The target is a carboxypeptidase family protein.

Target sequence: MSKRNTHNALAFLLSFVLGTFIACKPSQGQKQPQGICGTVIFKSGNHMPGPGRPQPKGQPVAREVLIYELTQIGQTQTTDDGFYSKVNTRLIKKVQSDQDGQFCVDLAPGTYSVFVQEEKGLYANLFDSQNHIFPVTVEKNRQSTITFEITYQAVY

Starting binder sequence: MEEEYDLENMTIEEMIEFLKKNKDVKKVYFKFKNGRVVIYYEGFFMVPGWTDPKKFFRILKKQ

The two are predicted to dock like this:
Amino acid sequence: MSKRNTHNALAFLLSFVLGTFIACKPSQGQKQPQGICGTVIFKSGNHMPGPGRPQPKGQPVAREVLIYELTQIGQTQTTDDGFYSKVNTRLIKKVQSDQDGQFCVDLAPGTYSVFVQEEKGLYANLFDSQNHIFPVTVEKNRQSTITFEITYQAVY
Amino acid sequence: MEEEYDLENMTIEEMIEFLKKNKDVKKVYFKFKNGRVVIYYEGFFMVPGWTDPKKFFRILKKQ
């Protein structure tokens, strides 16, 4: 009776220890991601915050994401309806977001501007106080994570 | 708990003055007299419905 219980306990301990080591190692040692990951969200309708109004989250969308050298707004041409018809800095990479709006792109360390391709032109609605368009800094051996919101059909 | 402000009937000059006086604010919704919105968050400006962003930034540069 006791031999069976002792063997079962020993077998369980060995299985748990082996499984734990194998599961932990591959996820840590093989990923040195460096670049930008994010989610592209399309927002429409009323997004004005208020106590009695739940904020709509928007819809994740598949879009072409364009990574440029860090770009100030004066280095662009715009349309009357708020899209970029030309970006005069260098295009570094293009990537597609998936059906869940998710994308990742590998990049060297530096600061970049992020745009999304829309029907009427390139789009970005976020700026810093130095007039940089959607600036994202990539640090060595780190992923920068962003949420990119497309809001030209949203009411605020 | 983040501090959020919702300010209405703004001019761009009033927005600039508010931010100069309230440097610790994390998030502000500015609703302008022309019906447009700017959302300030930790040093960033989101301009979700602004049809001429160069005009907004020309005014901002004057500070």

All the complexes described here are computed models, and the binding outcomes are predictions drawn from them, not measurements.

The first mutant carries G43R and W50S, both in loops of the binder. G43 only grazes the target's D128 and S129, and W50 has no settled partner. The pair is predicted to worsen binding greatly, and the starting design remains the incumbent. The mutant cannot be placed reliably on the target, so there are no new contacts to interpret. Glycine allows turns that other residues resist, and the loop may need that freedom.

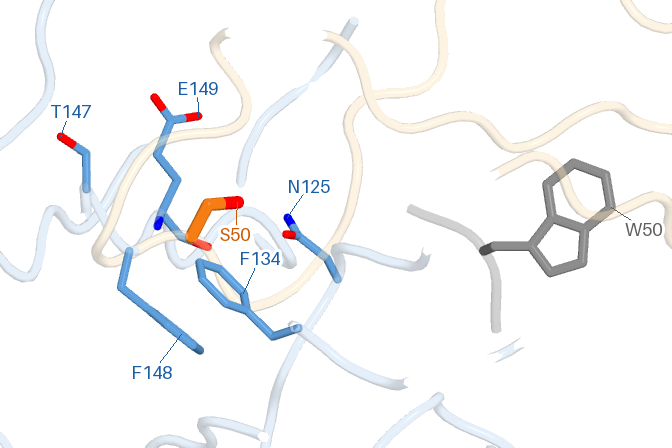
W50S, laid onto the earlier pose, with the old side chain gray, the new one orange and target residues including N125, F134 and E149 blue. The close-ups each come from a single predicted structure, whose polar contacts are dashed; a bond that most other predictions lack is treated as absent in the text.

W50P replaces the same unengaged tryptophan, while K54H alters a lysine in the binder's second helix that rests on target I73 and hydrogen-bonds to the backbone of target T76. Introduced together, they give a predicted affinity that is improved, and both are carried forward. H54 bonds to the backbones of both target residues and also lies against target T78, while P50 brushes target D81 and Y152. A stiffer loop or the added hydrogen bonding could account for the gain.

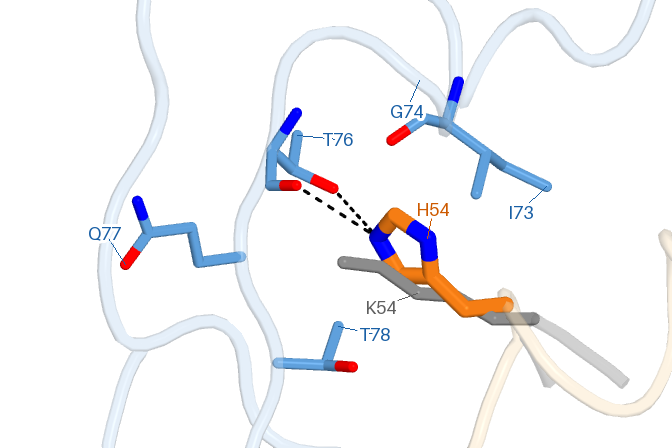
K54H beside target I73, T76 and T78, with the old binder laid onto the new pose.

Y29F and F44P fall in the binder's second and fourth strands. Y29 has no consistent contact in the incumbent, whereas F44 sits against target L126, D128 and P135. With these mutations installed, the design is expected to be a far inferior binder. No dependable complex emerges. Proline is a plausible culprit, since it removes both an aromatic ring and the backbone NH that a strand uses for pairing, but Y29F may contribute.

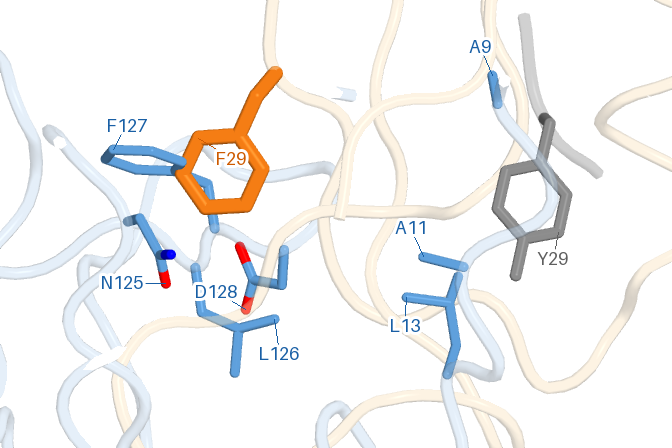
Y29F, laid onto the earlier pose, with target residues including N125, L126 and F127.

Consider D6I and T51E, which replace a first-strand aspartate with no regular partner and a loop threonine at the edge of target D81 and G82. They improve modelled binding, and this mutant becomes the incumbent. I6 now lies on target P49, and the binder's Y29 gains target M48. E51 only skims target D80, D81 and G82, an unpromising site for another acid, so the new nonpolar packing seems the likelier source of the benefit.

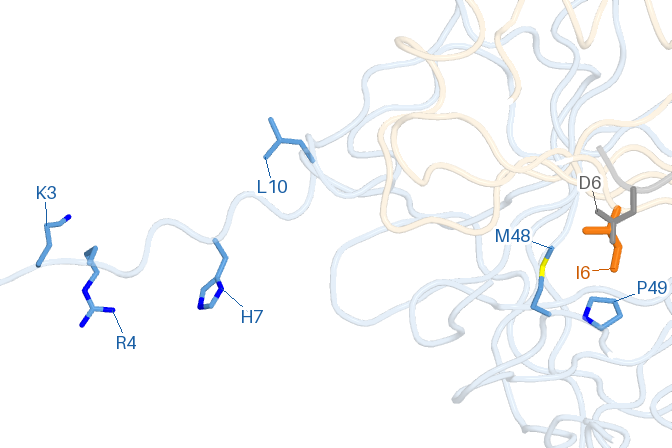
D6I, with target residues including M48 and P49.

H54K restores lysine in place of the histidine bonded to target I73 and T76, and F57L shrinks a helix residue lodged against target I73, F127 and N131. The computed affinity is improved, and both mutations are kept. K54 meets target I73 and T78 and bonds to the T76 backbone, while L57 retains the partners of the phenylalanine. Leucine may fit this largely nonpolar patch more comfortably. Position 54 has now changed in both directions in improved mutants, so its preference is unresolved.

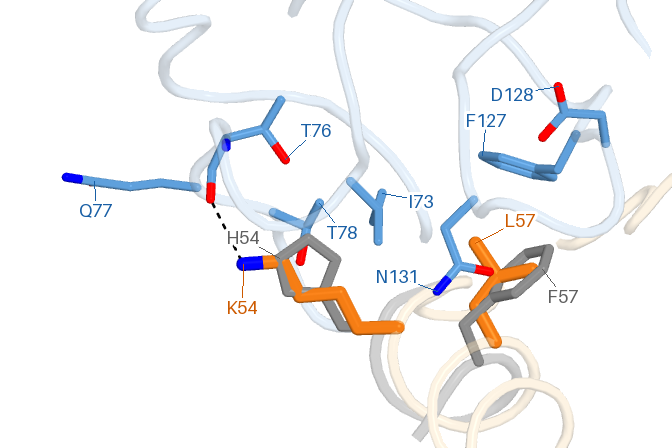
H54K and F57L among target I73, T76, T78, F127 and N131.

Y29L removes a ring that now spans target M48, P49 and Y156, and P50Y enlarges a residue in faint contact with target D80, D81 and Y152. With both installed, the binder is predicted to be much inferior. Y50 does settle on target D81, F83 and Y152, but L29 scarcely reaches Y156, and the binder's D52 loses its backbone hydrogen bond to target D80. The added loop contacts apparently cannot repay these losses.

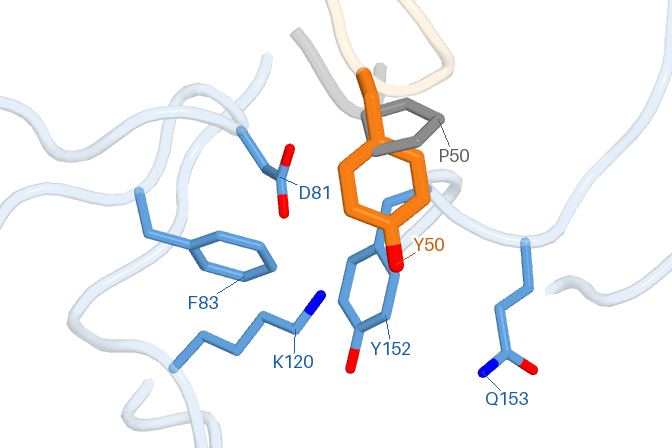
P50Y with target D81, F83 and Y152.

Take next K31I and P48L. The binder's K31, in the second strand, lightly touches target Y156, while its loop residue P48 rests on that ring and hydrogen-bonds through its backbone to target Y123 and T151. Predicted binding worsens sharply. I31 finds target M48, and L48 lies against T151 and Y156, but the hydrogen bonds of position 48 are gone. Proline probably holds the backbone in the shape that those bonds require.

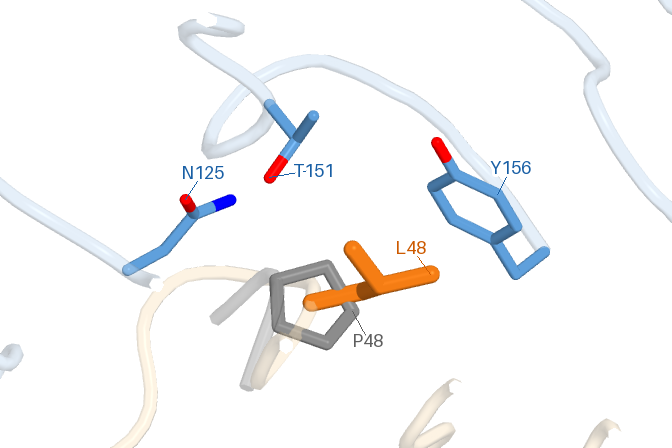
P48L with target N125, T151 and Y156.

Y29F returns with K31H, taking the hydroxyl from the tyrosine that covers target M48, P49 and Y156 and replacing the lysine on the fringe of Y156. Introduced into the binder, they give a modelled affinity that is compromised. F29 keeps P49 and Y156, while the M48 contact passes to H31. The hydroxyl may help to position the ring, although the histidine could carry a cost of its own.

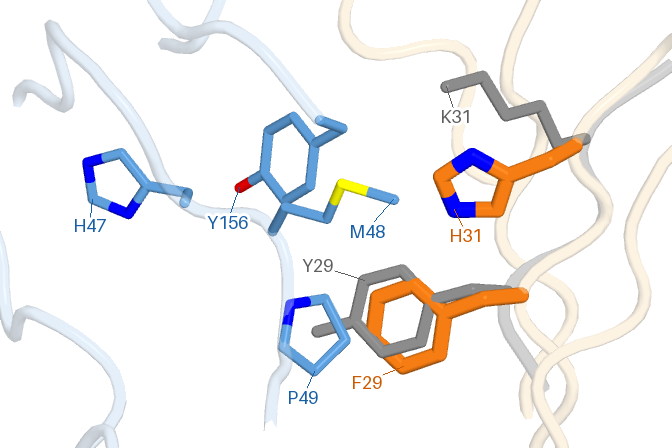
Y29F and K31H with target H47, M48, P49 and Y156.

V37R and F44K put positive charges in place of a third-strand valine on target Y156 and the phenylalanine on target L126, D128 and P135. So altered, the design is expected to prove a far poorer binder. Its position on the target is left uncertain. Lysine might in principle pair with D128, but covering nonpolar surface with charged groups means stripping water from them, a likely penalty at either site.

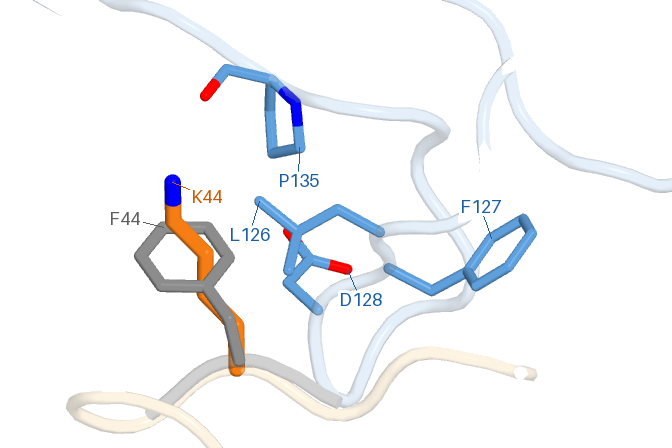
F44K, laid onto the earlier pose, with target L126, D128 and P135.

Consider K31T and I39M, which both concern target Y156: K31 just reaches it, and I39 presses on it from the third strand. The combination greatly worsens computed binding. Without a trustworthy complex, contacts cannot explain the result, though flexible methionine may support the tyrosine less well than branched isoleucine does.

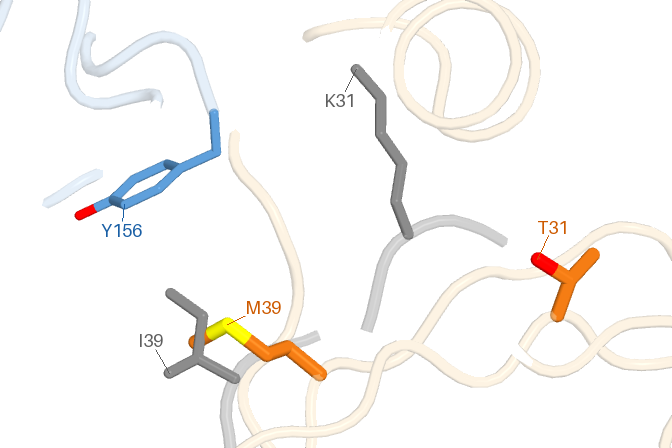
I39M and K31T with target Y156.

P53S and L57V change two helix residues that both lean on target F127, with L57 also meeting target I73 and N131. They give a predicted affinity that is severely compromised. Again the binder finds no convincing placement. Serine is small and polar, and valine is shorter than leucine and less suited to a helix, so together they may leave F127 poorly covered.

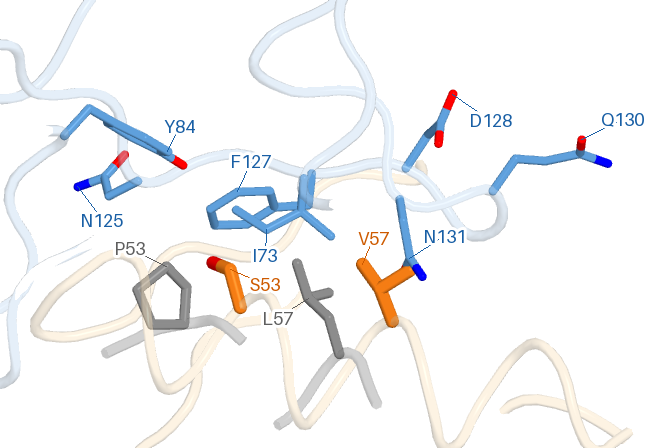
P53S and L57V, laid onto the earlier pose, with target I73, F127 and N131.

I6W and P53F bring large aromatic rings to the positions that touch target P49 and F127, respectively. With these installed, the modelled binder is far inferior. W6 still meets P49, and F53 reaches target I73 as well as F127. Elsewhere, however, the binder's Y29 loses target M48 and Y156, and its D52 loses a hydrogen bond to target T78. The extra bulk seems to preserve local contacts while displacing their neighbours.

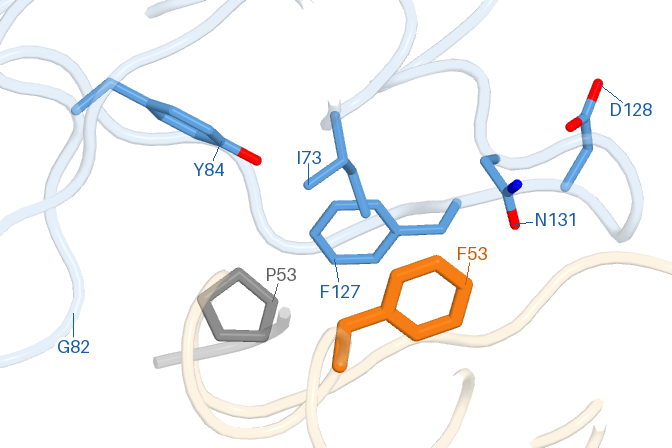
P53F with target I73, Y84 and F127.

Now take F44Y and D52E. F44 lies on target L126, D128 and P135, while the loop residue D52 hydrogen-bonds to target T78, touches T79 and pairs backbone to backbone with D80. These conservative mutations worsen predicted binding. Y44 keeps the same partners, but E52 retains only an unfavorable closeness to the negative charge of D80. That points to the longer acid, without excluding a cost from the new hydroxyl.

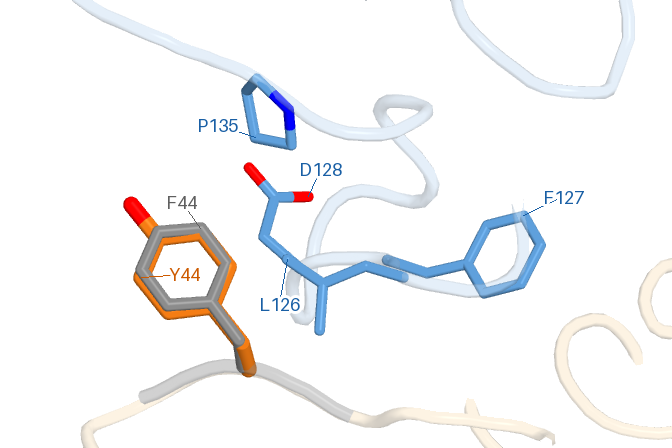
F44Y with target L126, D128 and P135.

P48A replaces the proline that rests on target Y156 and bonds to target Y123 and T151, and K61F replaces a helix lysine that grazes target N131. The resulting affinity is computed to be much reduced. F61 sits more fully on N131, and A48 keeps Y156 but lacks the proline's hydrogen bonds. A small and a large replacement have now both lost those bonds, which suggests that backbone shape matters more here than size.

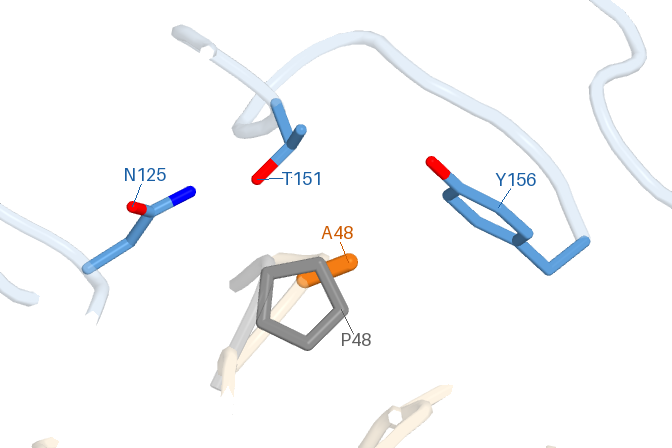
P48A with target N125, T151 and Y156.

Y29R exchanges the tyrosine on target M48, P49 and Y156 for a charged chain, while E51I removes an acid bordering target D80, D81 and G82. With the pair installed, the design is predicted to be an inferior binder. R29 holds only P49, and I51 stays as peripheral as the glutamate. The lost aromatic surface probably outweighs any relief of charge repulsion.

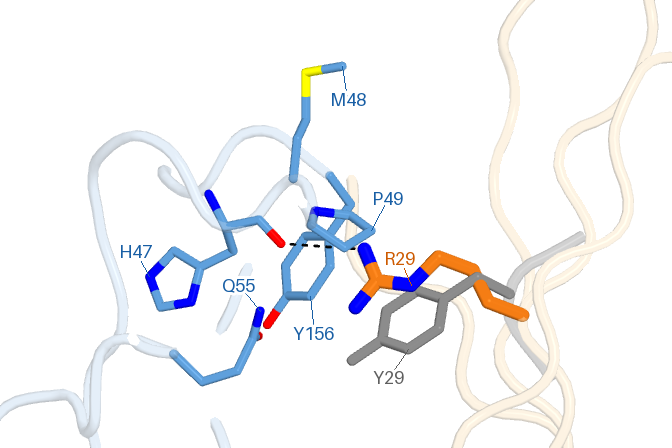
Y29R with target M48, P49 and Y156.

Consider Y29I and D52H, which alter that same bridging tyrosine and the aspartate lying along target T78, T79 and D80. Modelled binding becomes far worse. I29 keeps only target P49. H52 shifts to target T78, G82 and Y84, hydrogen-bonding to the last, while the binder's K54 loses target T76 and T78. Both mutated sites give up established contacts, so either could be responsible.

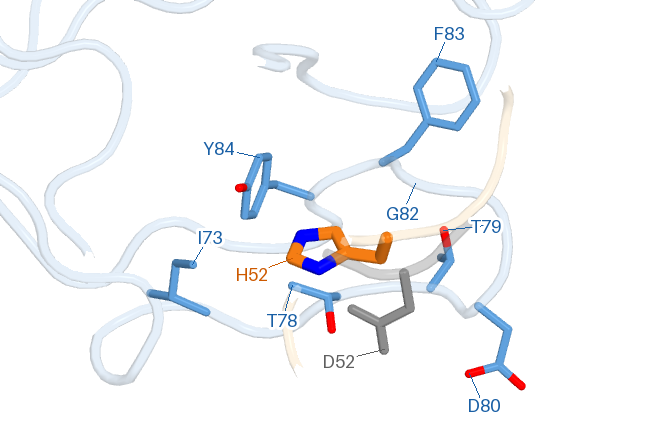
D52H with target T78, D80, G82 and Y84.

M46L changes a fourth-strand methionine on target N125, and P53I changes the helix proline on target F127. Introduced into the binder, they give a predicted affinity that is improved, making this the new incumbent. L46 adds target L126. I53 keeps F127 and reaches target D80 and D81, and the backbones of I53 and K54 both bond to D80, although the binder's D52 gives up contacts with T78 and D80. Replacing proline frees a backbone NH, but serine and phenylalanine would do so too. The fit of isoleucine, or the different companion mutations, may explain the contrast.

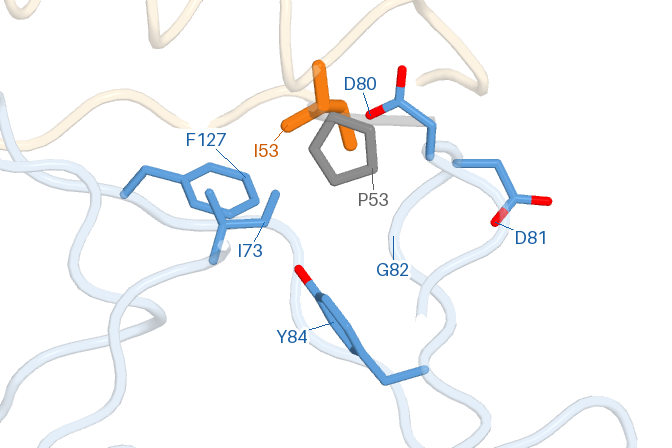
P53I with target D80, D81 and F127.

V37K replaces the valine on target Y156, and G49F adds a ring to a loop glycine with no lasting contact. With both installed, the binder is expected to be weaker than the incumbent. K37 stays on Y156 and bonds to its backbone, and F49 meets target Y152, but the binder's F45 and P48 lose their packing against target D128 and T151, respectively. Partial burial of the lysine or strain in the loop may outweigh the gains.

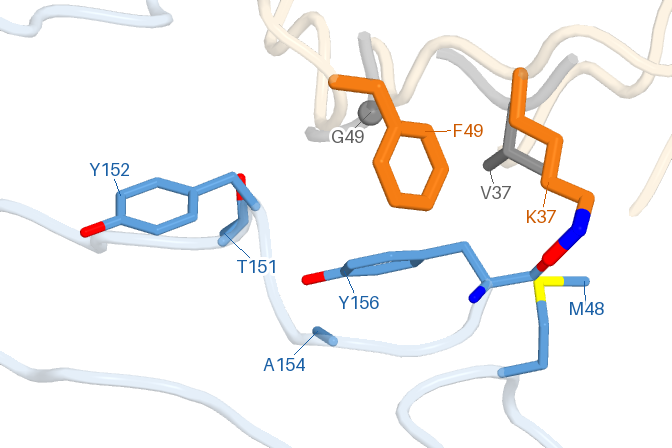
V37K and G49F with target T151, Y152 and Y156.

Take E4I and I39L, which replace a loop glutamate skirting target P49 and Q55 and the isoleucine against target Y156. They worsen predicted binding, and the incumbent stands. I4 gains firmer contact with P49, but L39 no longer engages the target. As with methionine earlier, nonpolar character alone may be insufficient at position 39.

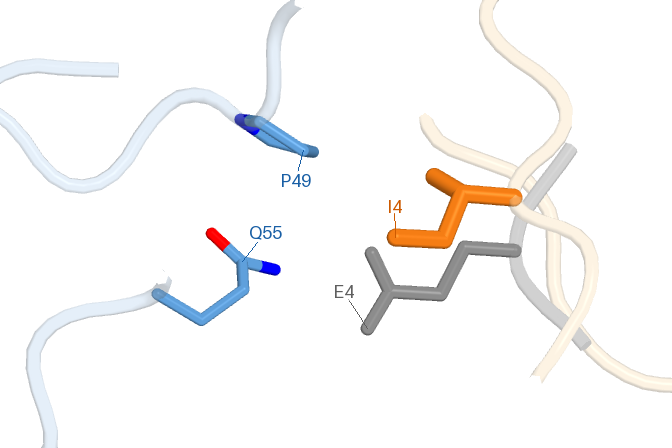
E4I with target P49 and Q55.

The best design of the series carries D6I, M46L, W50P, T51E, P53I and F57L. It is predicted to bind far better than the start, and its interface is modelled with confidence.

Final binder sequence: MEEEYILENMTIEEMIEFLKKNKDVKKVYFKFKNGRVVIYYEGFFLVPGPEDIKKFLRILKKQ

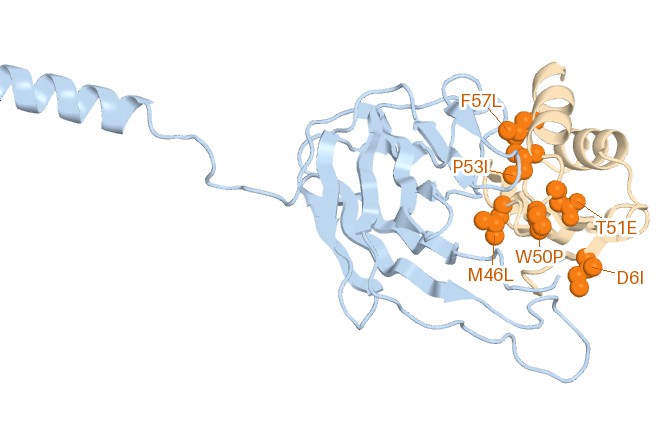
The whole final complex, with the target pale blue, the binder pale orange and the side chains that differ from the start shown as orange spheres.

The predictions favor a binder that pairs its backbone with the target's, F45 with target F127 and V47 with target N125, and surrounds this pairing with fitted nonpolar side chains. Phenylalanine at 44 and leucine at 46 cover target L126, while medium-sized aliphatic residues at 53 and 57 cover F127. At a second patch, isoleucine at 6 and tyrosine at 29 lie on target M48 and P49, and the binder's Y29, V37, I39 and P48 gather around target Y156. Backbone hydrogen bonds complete the interface, from proline at 48 to target T151 and from positions 53 and 54 to target D80.

Because the mutations come in pairs, each individual preference is an inference. Taken together, the models argue against replacing the binder's Y29, I39, P48 or D52, placing positive charge at 37 or 44, putting proline in the pairing strand, crowding 6 and 53 with large rings, or shrinking the residues over target F127. They seldom reward a new peripheral contact that comes at the expense of an established one.